Designing a minibinder against a DUF411 protein

The target is a DUF411 domain-containing protein from Synechococcales, a group of cyanobacteria. Its sequence, which may cover just one domain, is: MTAYRTASCGCCKGWLDHLRANGFSVKDHVVADLEAVKSSLNVPGDLASCHTAKVAGFVIEGHVPAEAIDQLLRQRPAVVGIAVPGMPLGSPGMESSLRSESYTVYSFGRDGSRRTFLQIEA

The binder has 78 residues and starts as: QNYIILDPSTPIREIMREAERYGLRDPHEIARFRRILEIAKEEGLPFLVIIDLRNRRTIVIYRLKNGRIDVDIFPLSQ

The site on the target is mostly loops. It takes in a cysteine-bearing stretch from T6 to C11, along with C50, M87, L89 and a loop from G93 to E101.

A script picks the swaps, making each design from the running best, and they carry forward only when the prediction improves. Every structure and every effect on binding here is a computer model's judgment, with nothing measured.

A31L with L45H: a worse binder, by prediction. In the starting design, A31 on the binder's second helix rests against the target's M87, while L45, in a loop, grazes the target's L98. The variant has no reliable placement on the target. Leucine may crowd M87, but either swap could be responsible.

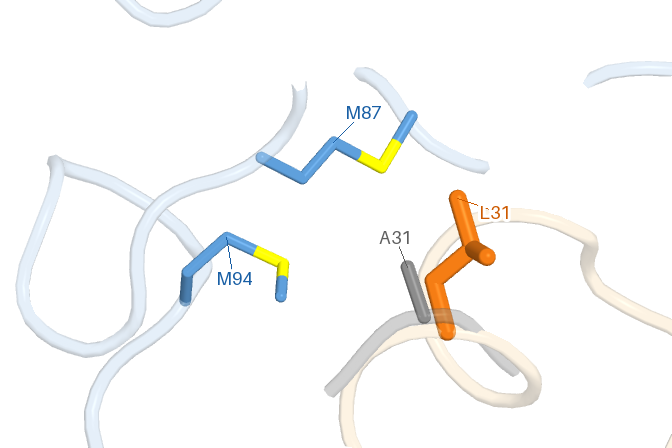
A31L, with the old side chain in gray, the new one in orange, and target residues M87 and M94 in blue. Throughout, dashed lines are the polar contacts of just the one model drawn; only those that persist from model to model count as bonds in the text.

With H28S, predicted affinity improves on the running best. Histidine on the second helix touches the target's C12, C50, H63 and M87 and hydrogen-bonds to H63. Serine keeps that bond and touches the target's C11, so a smaller side chain may fit more comfortably. S28 carries forward.

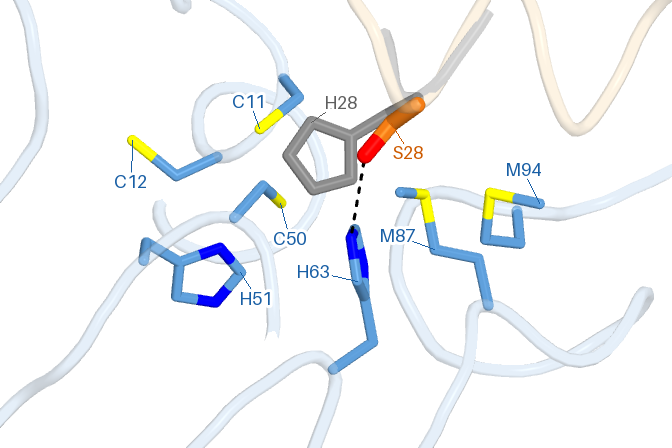
H28S among target residues C11, C12, C50, H63 and M87.

For the R35H variant, we'd expect weaker binding than the running best's. Arginine, further along the helix, lies against the target's L89 and forms a salt bridge with its E101. The variant's position is uncertain, but histidine's short, rigid ring may be a poor substitute for a long, flexible chain.

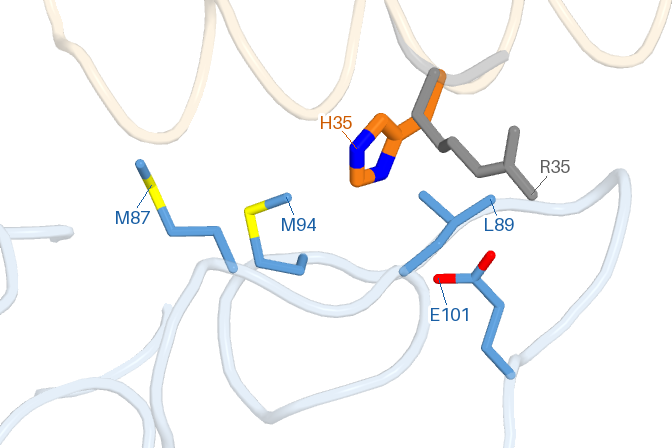
R35H near target residues M87, L89 and E101.

My guess from the modelling is that D72Q greatly weakens binding. Aspartate on the binder's fourth strand hydrogen-bonds to the target's S96 and the backbone of its S97. No convincing complex emerges with glutamine, which is longer and neutral and may not reproduce that geometry.

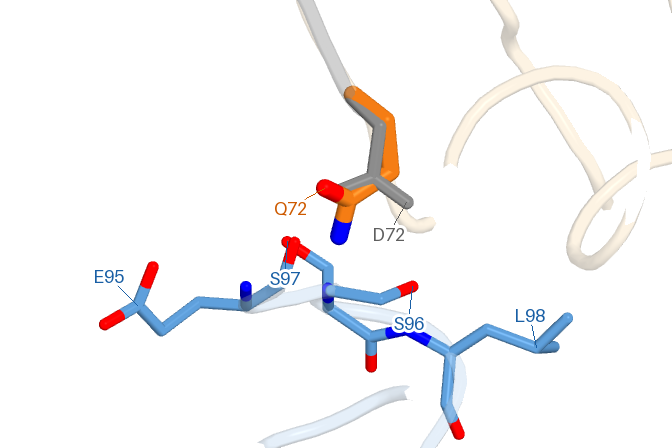
D72Q laid onto the earlier design's pose, beside target residues S96 and S97.

R32E with I39D: a much worse binder in the model. On the helix, R32 touches the target's M94 and bonds to its E95 backbone, while I39 lies against the target's L98 and R99. The variant cannot be placed with confidence. Putting acids against these largely greasy partners is plausibly costly.

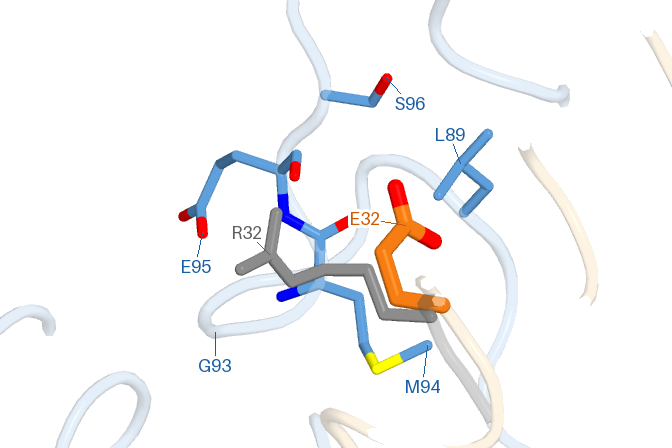
R32E laid onto the earlier design's pose, near target residues M94 and E95.

With S28E and R32F, computed affinity rises far above the running best's. E28 keeps the bond to the target's H63 and touches its C50 and M87. F32 gives up the backbone bond but covers the target's L89 as well as M94, a natural setting for an aromatic ring. Among other shifts, the binder's E42 gains a salt bridge to the target's R99. Neither swap can claim the gain alone, and both carry forward.

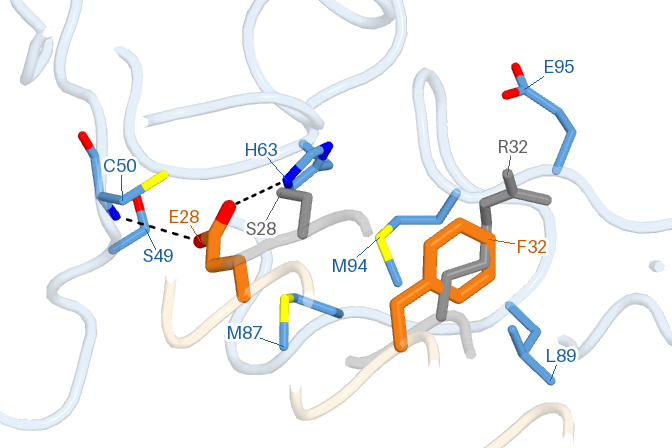
S28E and R32F with target residues C50, H63, M87, L89 and M94.

For E28R with E43T, we'd expect much weaker binding. The swaps remove the glutamate bonded to the target's H63 and another paired with its R99, and no dependable pose results. Arginine may be too bulky at 28, the salt bridge may be missed, or both.

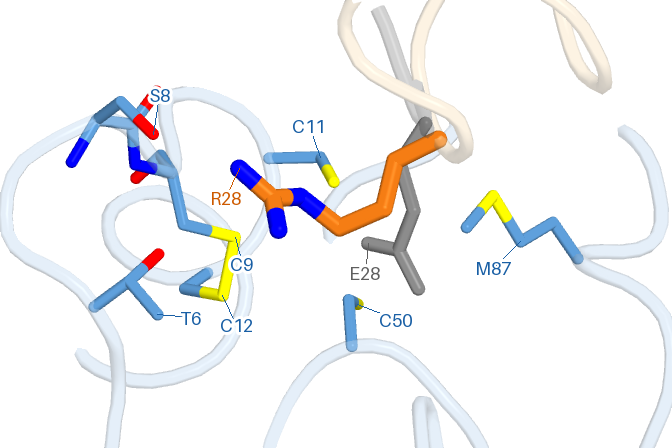
E28R near target residues C9, C11, C50 and M87.

My guess is that E28A strengthens binding, as the model predicts. Alanine still nestles against the target's C50 and M87, so the bond to its H63 appears dispensable. Nearby, the binder's D26 trades a bond to the target's G10 backbone for one to T6, and the binder's E29 takes over at G10. A small residue may let these neighbours settle. A28 carries forward.

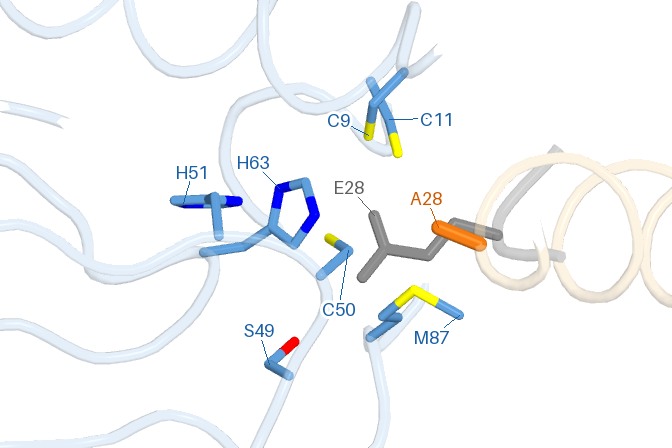
E28A beside target residues C50, H63 and M87.

Y62F: a far worse predicted binder. Either ring, on the binder's third strand, rests against the target's L98, but the binder's P75 loses touch with the target's G10, and S77 of the binder loses its bond to the target's S8. Only a hydroxyl is removed, so it may help position the binder, though the local contacts don't show how.

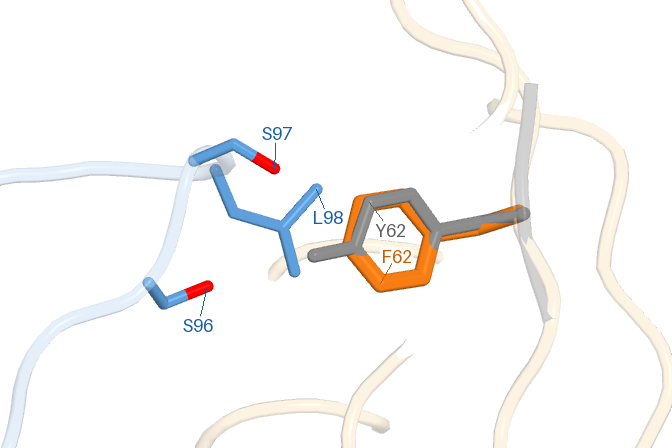
Y62F beside target residues S96, S97 and L98.

With D26N and A40L, predicted affinity falls far below the running best's. In the loop before the helix, N26 still touches the target's S8 and C9 but lacks aspartate's bond to T6. L40 presses on the target's L98, which alanine only brushed, and the binder's S77 again loses its bond. The added packing apparently doesn't compensate.

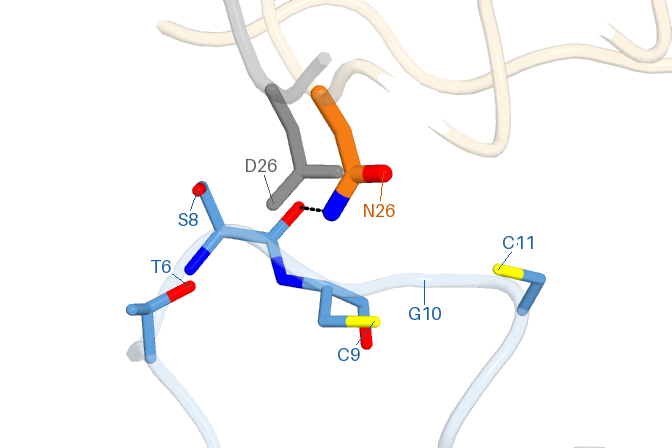
D26N with target residues T6, S8, C9, G10 and C11.

For D26N alone, we'd expect binding to be far weaker than the running best's. Asparagine loses the bond to the target's T6 and only skims its S8, C9 and C50. The binder's E29 and D70 lose packing too, suggesting a loosening that spreads beyond the loop.

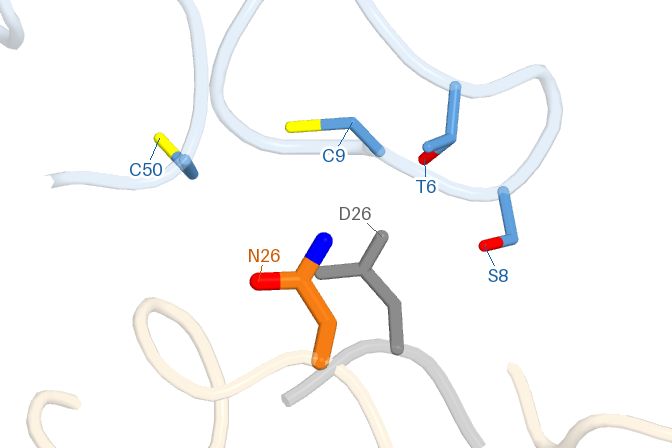
D26N with target residues T6, S8, C9 and C50.

Going by the prediction, my guess is that E29L weakens binding. Glutamate, early in the helix, hydrogen-bonds to the backbone of the target's G10 and C11. Leucine touches both, but its side chain cannot accept hydrogen bonds. The binder's D26, P75 and S77 also lose contacts, so glutamate may anchor this whole edge.

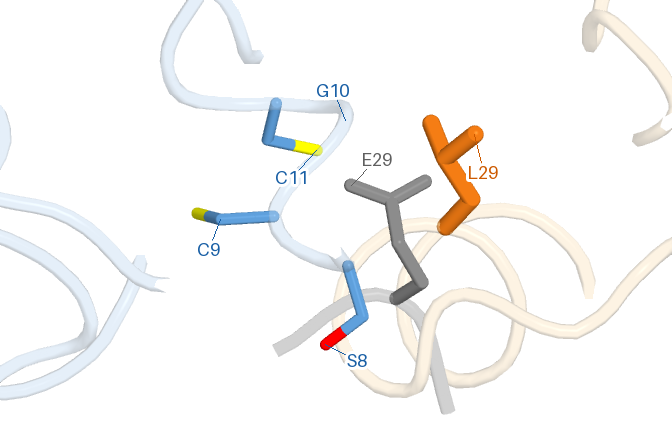
E29L against target residues C9, G10 and C11.

D26N with I69M: a better binder, as computed. This time N26 bonds to the target's T6 and A7 backbone while staying against S8 and C9. Position 69, on the binder's fourth strand, makes no lasting target contact with either side chain. Yet I69M is all that separates this design from D26N alone, so it seems to help indirectly, in a way its contacts don't explain. Both swaps carry forward.

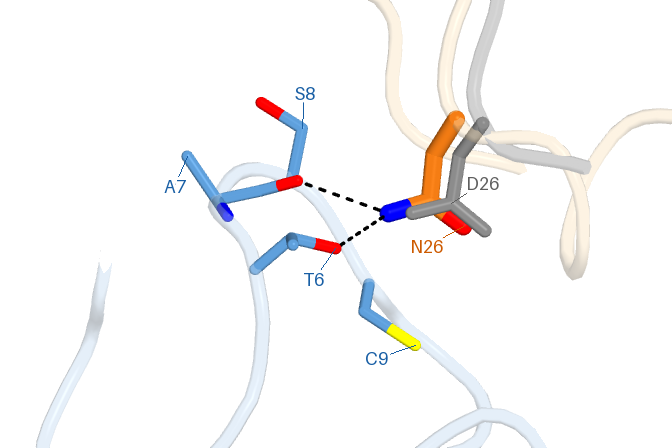
D26N with target residues T6, A7, S8 and C9.

With N26Q and D70F, modelled affinity declines sharply. N26 bonds to the target's T6 and A7, and D70 to its S97, while the variant finds no trustworthy pose. Glutamine may overreach, and phenylalanine cannot replace aspartate's hydrogen bond, but the effects can't be separated.

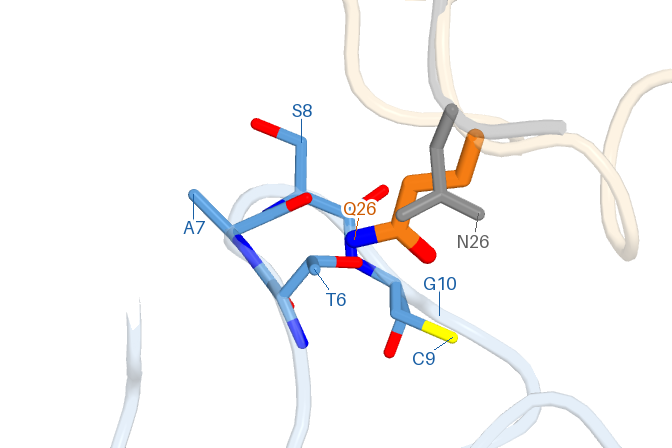
N26Q laid onto the earlier design's pose, near target residues T6, A7 and S8.

For L6E with Y62F, we'd expect weaker binding. In the running best, Y62 hydrogen-bonds to the target's S96. Phenylalanine keeps only the packing against its L98, which again points to the hydroxyl. Position 6, on the binder's first strand, has no consistent target contact before or after.

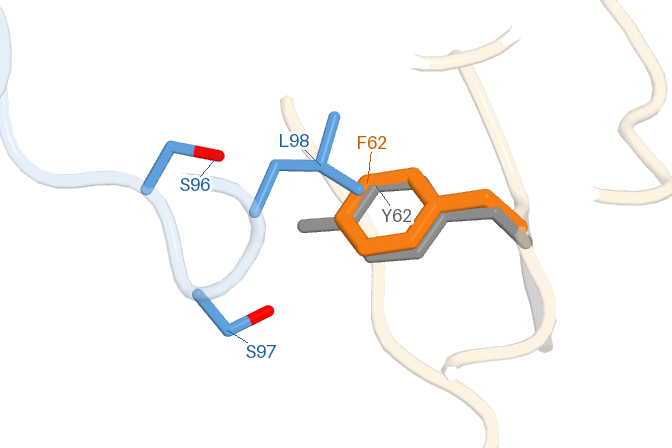
Y62F near target residues S96, S97 and L98.

My guess is that A28S with S77D leaves predicted binding about unchanged. Serine touches the target's C50 and M87 just as alanine does. Near the binder's tail, D77 bonds to the target's S8, which S77 only grazes in the running best, with no evident net benefit. Neither swap is kept.

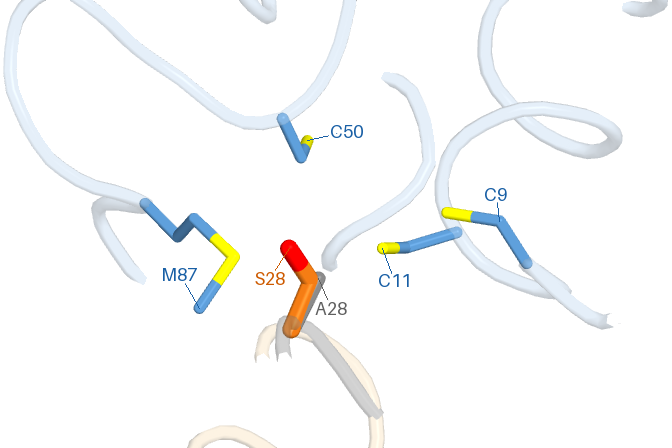
A28S beside target residues C50 and M87.

E43G: a much worse binder, by prediction. Glutamate forms a salt bridge with the target's R99, whereas glycine makes no stable contact. The lost charge pair is a likely cause, though glycine may also destabilize the helix.

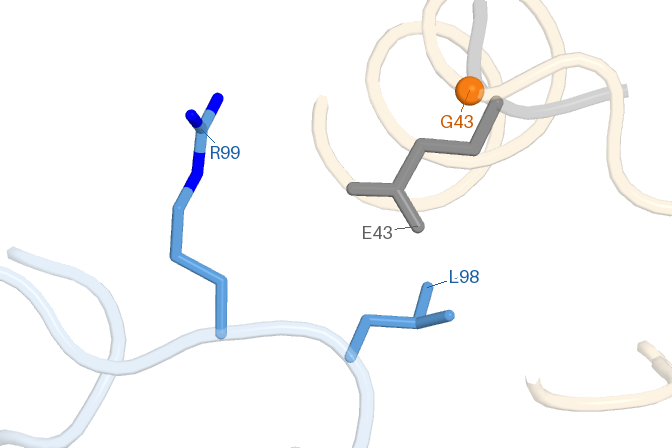
E43G near target residues L98 and R99.

With Y62F and I73V, expected affinity drops far below the running best's. Y62 bonds to the target's S96 and leans on its L98, while I73, on the fourth strand, has no regular target partner. The variant's placement is unresolved. The result fits the other losses of this hydroxyl, although I73V may contribute.

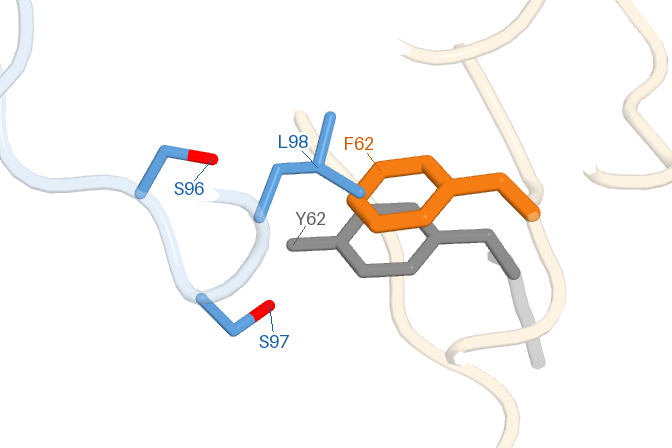
Y62F with target residues S96, S97 and L98.

For R35M, we'd expect binding on par with the running best's. Methionine gives up the salt bridge to the target's E101, but stays against L89, reaches M87 and removes a positive charge from beside the target's R99. Set against the histidine result, this suggests that flexible reach matters more here than charge. R35 stays.

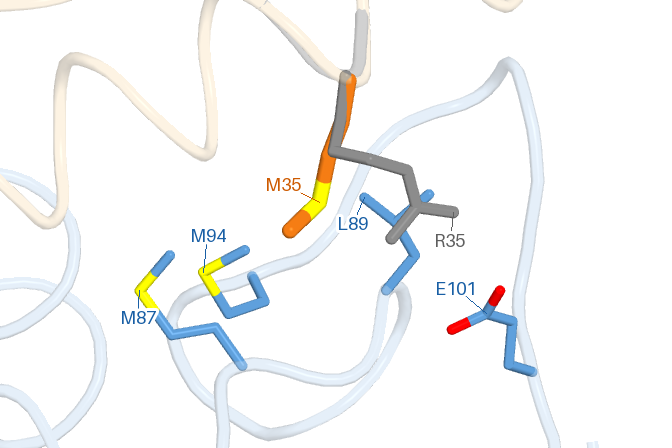
R35M near target residues M87, L89 and E101.

The overall best is the design that adds D26N and I69M. It carries D26N, H28A, R32F and I69M relative to the start, has a confidently modelled interface, and is predicted to bind far better. Its sequence is: QNYIILDPSTPIREIMREAERYGLRNPAEIAFFRRILEIAKEEGLPFLVIIDLRNRRTIVIYRLKNGRMDVDIFPLSQ

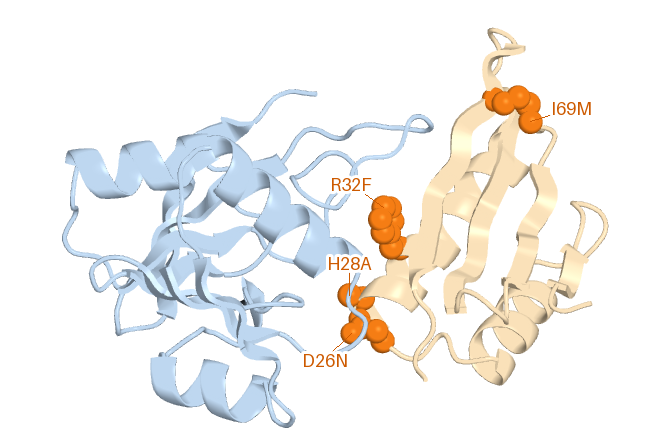
The final complex, with the target in pale blue, the binder in pale orange, and side chains that differ from the start as orange spheres.

Against this target, the predictions favor a helix with a largely nonpolar centre and polar anchors at its ends. That means a small alanine or serine at binder position 28 against the target's C50 and M87, and a long, flexible side chain at 35 against its L89. The best design also lays F32 over the target's L89 and M94, and I36 and I39 against its L98, though none of these is tested alone.

Around that centre, they favor glutamate at binder position 29 for the target's G10 and C11 backbone, glutamate at 43 for its R99, and tyrosine at 62 and aspartate at 72, probably also at 70, for its S96 to L98 loop. Binder position 26 does best with a short polar side chain that reaches the target's T6, with asparagine favored only alongside I69M. The predictions argue against removing the hydroxyl at 62, replacing the acids at 29, 43 or 72, or putting histidine at 35. Less certainly, they also disfavor bulky residues at 28 and acids at 32 or 39.